The target is an acyltransferase from Flavobacteriales, possibly a single domain of it: MFPQNIILGDYVYLGPGGMINAMGGVEICTGTIIGPNFLILSANHNFNSKKLVPYDETHILKKVTIGVGCWIGANVILTPGTTIGKGVIIGAGAVVSGIIPDYSIVVGNPAKIIKQRDKEQFDLLISQEAYYLKSKNGGIIKPNFDGI

The starting design is a 64-residue minibinder: GNFIRFKDIEGRQAELFKKAQRLVRKEAKKAGRPFTDEEFDAAFEKLLEELEAEDAERRRRARQ

Co-folded model of the target and the binder:
Amino acid sequence: MFPQNIILGDYVYLGPGGMINAMGGVEICTGTIIGPNFLILSANHNFNSKKLVPYDETHILKKVTIGVGCWIGANVILTPGTTIGKGVIIGAGAVVSGIIPDYSIVVGNPAKIIKQRDKEQFDLLISQEAYYLKSKNGGIIKPNFDGI
Amino acid sequence: GNFIRFKDIEGRQAELFKKAQRLVRKEAKKAGRPFTDEEFDAAFEKLLEELEAEDAERRRRARQ
Repeated sequence: MFPQNIILGDYVYLGPGGMINAMGGVEICTGTIIGPNFLILSANHNFNSKKLVPYDETHILKKVTIGVGCWIGANVILTPGTTIGKGVIIGAGAVVSGIIPDYSIVVGNPAKIIKQRDKEQFDLLISQEAYYLKSKNGGIIKPNFDGI
Repeated sequence: GNFIRFKDIEGRQAELFKKAQRLVRKEAKKAGRPFTDEEFDAAFEKLLEELEAEDAERRRRARQ
């Protein structure tokens, strides 16, 4: 399970039904919002085994990092070693691997960068700590008991 | 299992997770050893019970 390998920033939202394999480590930075039913994988079985098929008892660990102020849509899969820069938007249903540069808008499987967002506007808002969840909770993230 | 699963706690999943981490890290430091998955799960479940009790109390007061 490896809960010790997860680092969450402030004002982070993790959508319901999401799952993390944190064996290789997972960092999700401040202000990032992740939609429902996400899957984050930080390890693979050792499919390069010389002893057993399809893999052996060992693992190949690759940390996943998600930068500040990202929006990750519903049903997104992040594969081991995925490194997501700040201000990235990932469209629903994408399967993402590798390095996603800051400010990118990414869609699909395989994931492709289709656009860049306004860097100067994004950085200005970050310098002001203009995180959505901060504004919604009056600057404090609290447990929400609004449901009956 | 190898997965941490985030249930729907009305947007409070990340904060509850962080609070559970802080609790078990404090105890692990006192014990001089890493916390276990069972210790984390127990801390998380206790915090979830506290949230549910607070929600039930809020509902009770709203009816008065």

The site runs from the target's N-terminus across a series of short strands and loops. The binder's strand, Ile4 to Phe6, pairs with the target backbone at Gly17, Gly18 and Ile20. Its first helix lies over the target's Ile6, Leu8 and Val12, and its second reaches the target's Met1 and Phe145.

Every structure and outcome here is a model's prediction, and none comes from an experiment. Each mutant is built on the best design so far, the parent, and compared with it. Mutated positions always belong to the binder, and the residues they contact belong to the target.

We begin with G11T+K19E. Gly11, in the loop after the binder's strand, grazes Tyr13, while Lys19 in the first helix has no steady partner. As a result of these mutations, predicted affinity falls, and the starting design remains the parent. The mutant has no reliable pose, so its contacts cannot explain the loss.

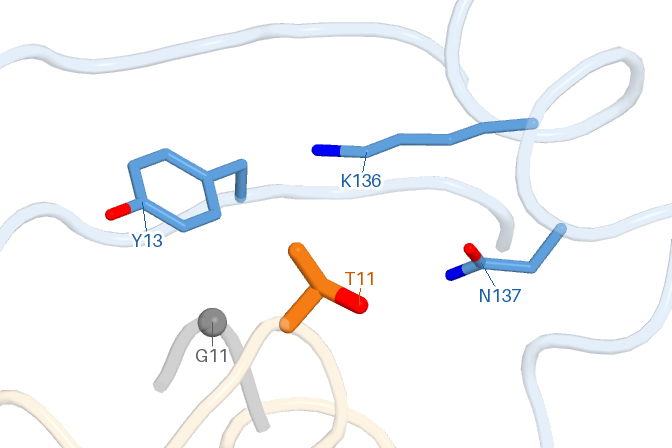
G11T near the target's Tyr13, Lys136 and Asn137, with the old side chain gray, the new one orange and target residues blue. These views use one predicted model apiece and draw its polar contacts as dashes; the text counts only contacts that most of the models share.

In E10N+K19E, the loop residue Glu10 starts out brushing Asn144, and Lys19 is again unengaged. When binding is modelled, the result is a gain, and this mutant becomes the parent. Asn10 finds no steady contact, but Glu19 packs on Phe145. That packing may help, although Glu19 was also in the previous mutant and cannot take the credit alone.

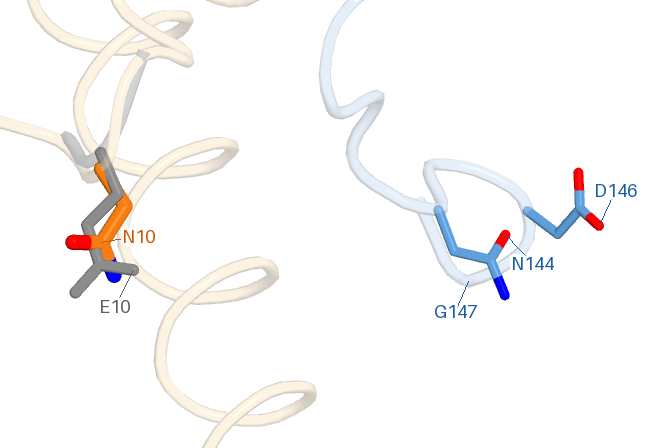
E10N with the target's Asn144, Asp146 and Gly147.

Next is F6Q+R25H. Phe6 packs on Leu14, Ile20 and Phe38 and pairs its backbone with Gly17 and Gly18, while Arg25, in the first helix, hydrogen-bonds to the Gln4 backbone. Computed against the parent, the outcome is negative for binding. Gln6 only skims Pro16 and Gly17, His25 loses its hold, and the binder's N-terminal contacts rearrange. A polar amide is probably a poor substitute for a ring on this hydrophobic patch.

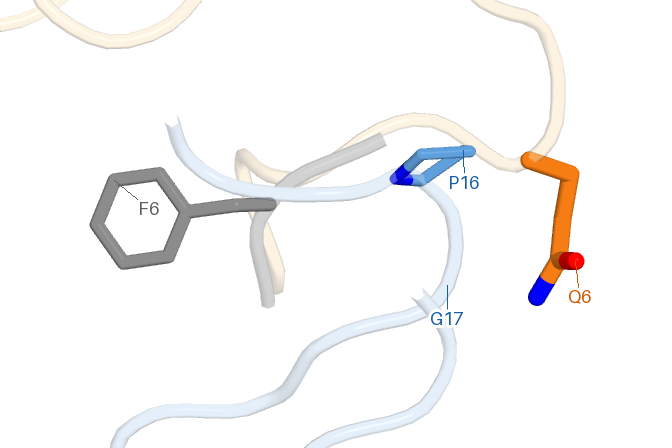
F6Q with the target's Pro16 and Gly17, the old binder laid onto the new pose.

E50L+L51R alters the second helix, where Glu50 lightly touches Ile148 and Leu51 packs on Pro143. From what the model says, the pair likely diminishes binding. Neither new side chain makes steady contact, and the binder's Gln13 and Arg25 lose their hydrogen bonds to the target backbone. Charged arginine may suit the proline surface less well than leucine does.

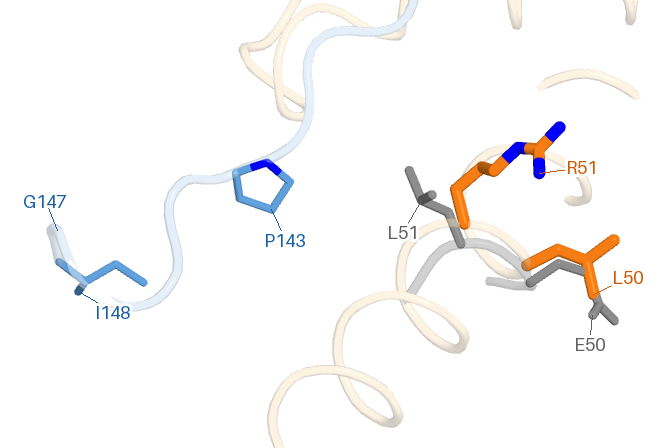
L51R and E50L with the target's Pro143, Gly147 and Ile148.

G11R+R12K sits at the entrance to the first helix. Gly11 grazes Tyr13 and Ile140, and Arg12 packs on Ile141. With these mutations, much predicted affinity is lost. Arg11 merely brushes Tyr13, Lys12 barely reaches Ile140 and Ile141, and the binder's Gln13 lets go of the Leu14 backbone. Lysine keeps arginine's charge but lacks its broad, flat end, which may matter for packing.

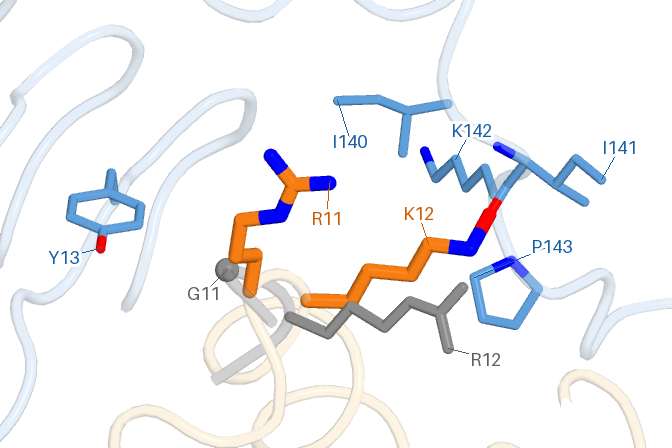
R12K and G11R with the target's Tyr13 and Ile140 to Pro143.

D8S+G11T changes the loop, where Asp8 rests on Pro16 and Gly11 has only its glancing contacts. Modelled binding shows a gain over the parent, so both mutations are carried forward. Ser8 touches the target only lightly, but Thr11 packs on Tyr13 and Leu133, and the binder's Ile9 gains packing on Pro16 and a backbone hydrogen bond to Tyr13. A small branched side chain plausibly seats the loop better. Yet Thr11 was also in the first mutant, so any benefit seems to depend on its surroundings.

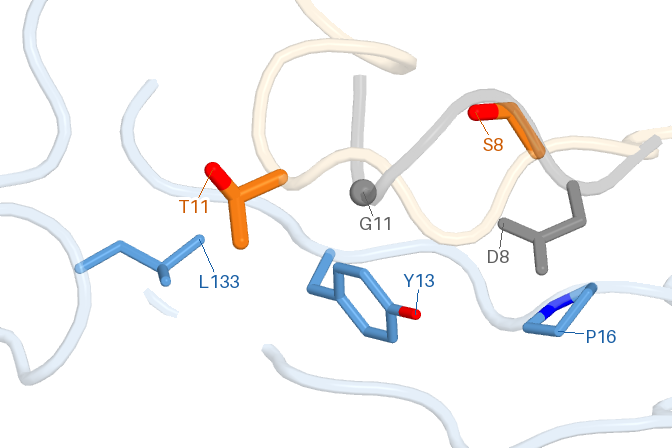
G11T and D8S with the target's Tyr13, Pro16 and Leu133.

In I4M+S8E, the strand residue Ile4 begins packed on Met1, Pro3 and Ile6, with its backbone paired to Ile20, and Ser8 skims Leu14 and Pro16. The computed comparison is strongly negative for binding. Met4 keeps only Met1. Glu8 packs on Tyr13 and Pro16 and hydrogen-bonds to Tyr13, but the binder's Ile9 and Thr11 lose contacts there. Branched isoleucine probably supports the strand better than flexible methionine, and Glu8 may simply displace its neighbors.

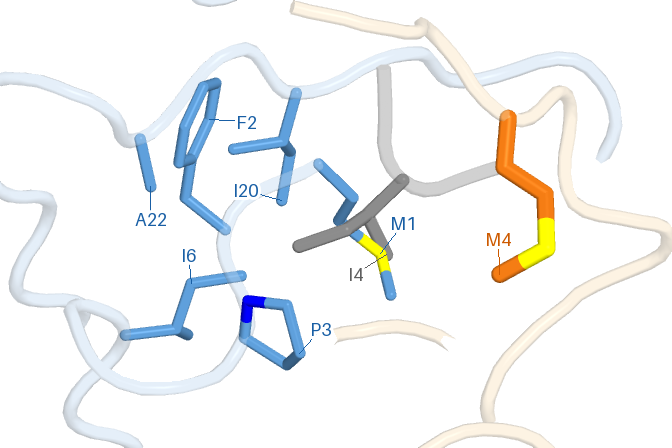
I4M with the target's Met1, Phe2, Pro3, Ile6, Ile20 and Ala22.

E15R+L51A involves both helices. Glu15 lies near the like-charged Asp10, and Leu51 has no steady target contact in this parent. The model suggests that the pair greatly diminishes binding. Reversing the charge might have produced a salt bridge, but neither Arg15 nor Ala51 engages the target. The binder's Ile4 and Ile9 also lose contacts, though these indirect changes leave the cause unclear.

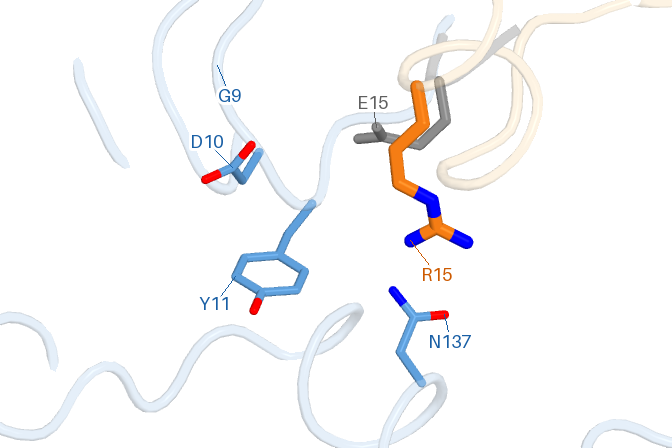
E15R with the target's Gly9, Asp10, Tyr11 and Asn137.

T11D+F17I replaces Thr11, which packs on Tyr13 and Leu133, and Phe17, which packs from the first helix onto Pro3, Ile6 and Leu8. As a result, predicted affinity drops sharply. There is no trustworthy pose to inspect. A charge against a largely nonpolar surface and the loss of an aromatic ring are both plausible causes.

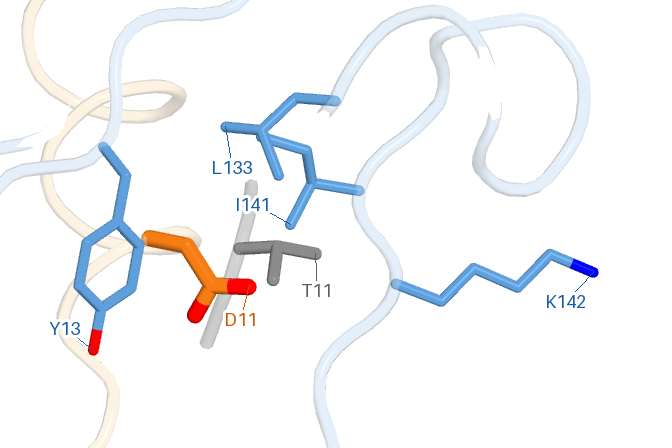
T11D with the target's Tyr13, Leu133, Ile141 and Lys142.

F6L+K7S changes Phe6, seated on Leu14, Ile20 and Phe38, and the loop residue Lys7, which brushes Pro16. For this mutant, modelled binding shows a large loss. Leu6 keeps the backbone pairing and packs on Leu14, Gly18 and Phe38, but misses Ile20, while Ser7 stays peripheral. Hydrophobicity alone may be insufficient if the patch needs phenylalanine's reach.

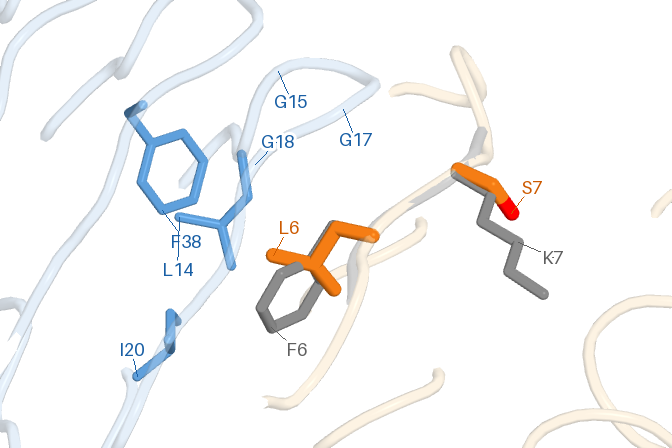
F6L and K7S with the target's Leu14, Gly17, Gly18, Ile20 and Phe38.

F6A+D41N changes the same phenylalanine along with Asp41, which packs on Met1 from the second helix. Computed against the parent, it is strongly negative for binding. Asn41 still packs on Met1, and Ala6, like leucine, preserves the backbone pairing but not the Ile20 contact. Glutamine, leucine and alanine all give up that contact, which points to a need for the ring, although none was tried alone.

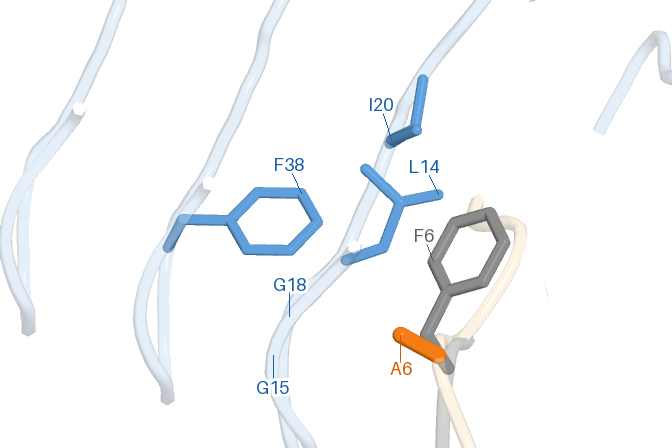
F6A with the target's Leu14, Gly15, Gly18, Ile20 and Phe38.

In A28E+D41S, Ala28 of the first helix starts with no steady partner, and Asp41 rests on Met1. According to the model, the pair likely enhances binding, and it becomes the parent. Glu28 stays unengaged, whereas Ser41 hydrogen-bonds to the Met1 backbone. The binder's Gly1 also bonds to that backbone again, and its Arg12 packs on Pro143, though Ile9 and Arg25 lose hydrogen bonds. A small hydroxyl may secure the target's N-terminus, but Glu28 could contribute indirectly.

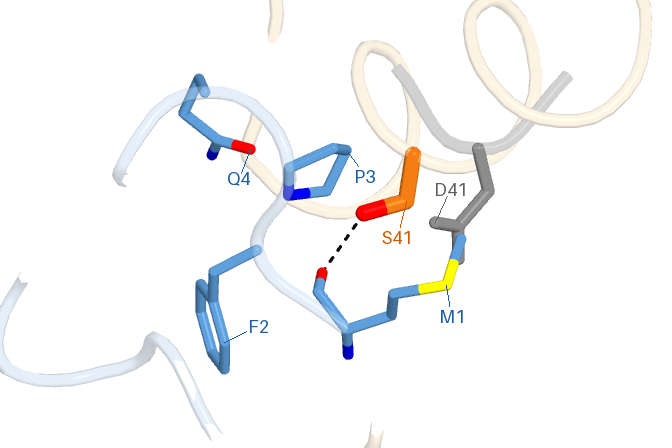
D41S with the target's Met1 to Gln4, the old binder laid onto the new pose.

T11G+E15P removes the threonine that packs on Tyr13 and Leu133 and replaces Glu15, which now packs on Ile141 and Lys142 while still lying near Asp10. Predicted affinity is lost as a result. Gly11 only grazes Tyr13, and Pro15 packs on Pro143, which the binder's Leu16 ceases to touch. Weaker loop packing could be responsible, as could proline disturbing the helix.

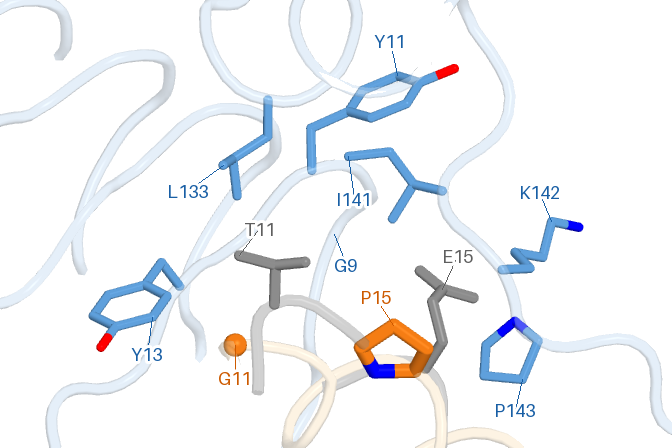
E15P and T11G with the target's Tyr13, Leu133 and Ile141 to Pro143.

E15I+F40Y changes that same glutamate and Phe40, which packs from the second helix onto Pro3 and Gln4. Modelled binding is about level with the parent, which is kept. Tyr40 retains the phenylalanine's partners, and Ile15 packs along Ile140 to Pro143, but the binder's Thr11, Arg12 and Leu16 each give up some packing. The gains and losses may cancel, and removing the charge near Asp10 brings no evident benefit.

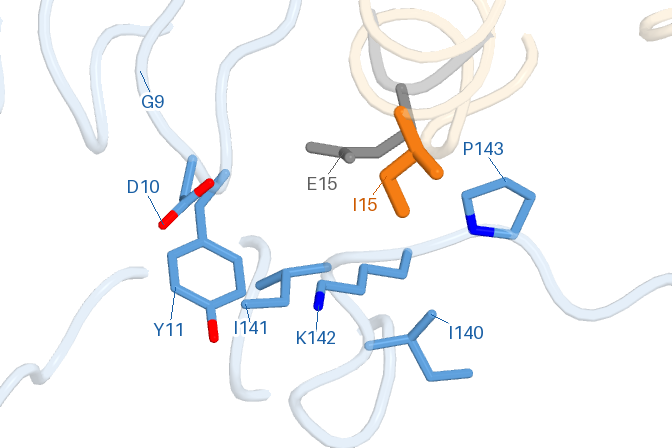
E15I with the target's Asp10 and Ile140 to Pro143.

K7N+N10K alters loop residues with only light contacts, Lys7 at Pro16 and Gly17, and Asn10 at Tyr13. The computed outcome is strongly negative for binding. The new side chains graze the same partners, so local contacts do not explain it. The binder's Arg12 and Leu16 come off Pro143, and its Glu15 off Lys142, suggesting that the loop helps position the helix.

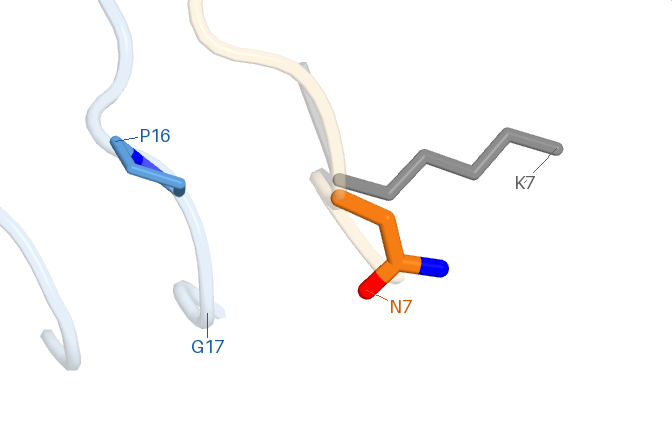
K7N with the target's Pro16 and Gly17.

N2V+E15D changes Asn2, which skims Met1, Phe2, Ile20, Asn21 and Met23, and shortens Glu15, which packs on Ile141 and Lys142. From what the model says, the pair likely has little effect on binding, and the parent stays. Val2 makes the same faint contacts. Asp15 has no steady partner, and the binder's Arg12 and Leu16 lose some packing, so this edge of the interface appears to tolerate some rearrangement.

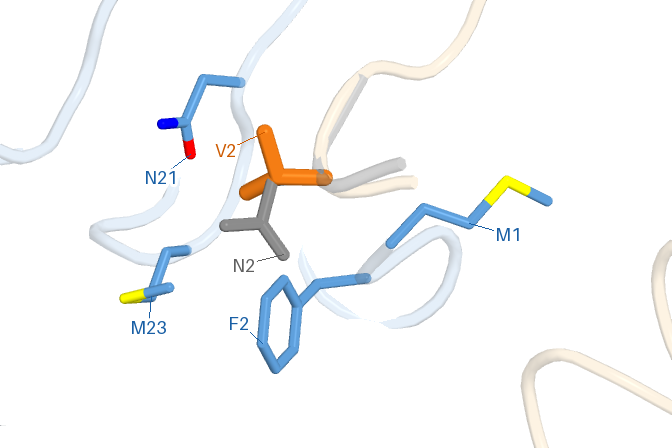
N2V with the target's Met1, Phe2, Asn21 and Met23.

The best design carries D8S+E10N+G11T+K19E+A28E+D41S. It has a confidently modelled interface and is predicted to bind far better than the start: GNFIRFKSINTRQAELFKEAQRLVRKEEKKAGRPFTDEEFSAAFEKLLEELEAEDAERRRRARQ

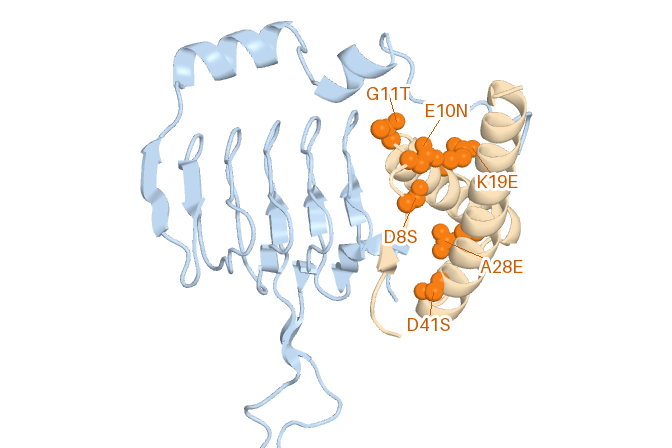
The final complex, with the target pale blue, the binder pale orange and side chains that differ from the start shown as orange spheres.

Because mutations always came in pairs, preferences at single positions are inferences. The predictions favor a binder strand paired with the target's Gly17, Gly18 and Ile20, with branched Ile4 against Met1, Pro3 and Ile6, and aromatic Phe6 on Leu14, Ile20 and Phe38. They also favor keeping the binder's Phe17 over the target's Pro3, Ile6 and Leu8, and its Arg12 against Ile141 and Pro143. The binder's Gln13, Lys18 and Gln21 supply hydrogen bonds to the target backbone, and Lys18 adds a salt bridge to Asp10.

Small polar side chains are favored in the binder's loop, with Ser8 and Asn10 accompanying a Thr11 that packs on the target's Tyr13 and Leu133. Serine is likewise favored at binder position 41, where it reaches the target's Met1 backbone. The binder's Glu19 and Leu51 cover the target's Phe145, while positions 2, 15 and 40 appear to allow some variation.

The predictions argue against a smaller or polar residue at binder position 6, a charge at 11, arginine or proline at 15, and replacing Lys7 or Leu51. Even a binder residue that scarcely touches this target may help hold its neighbors in place.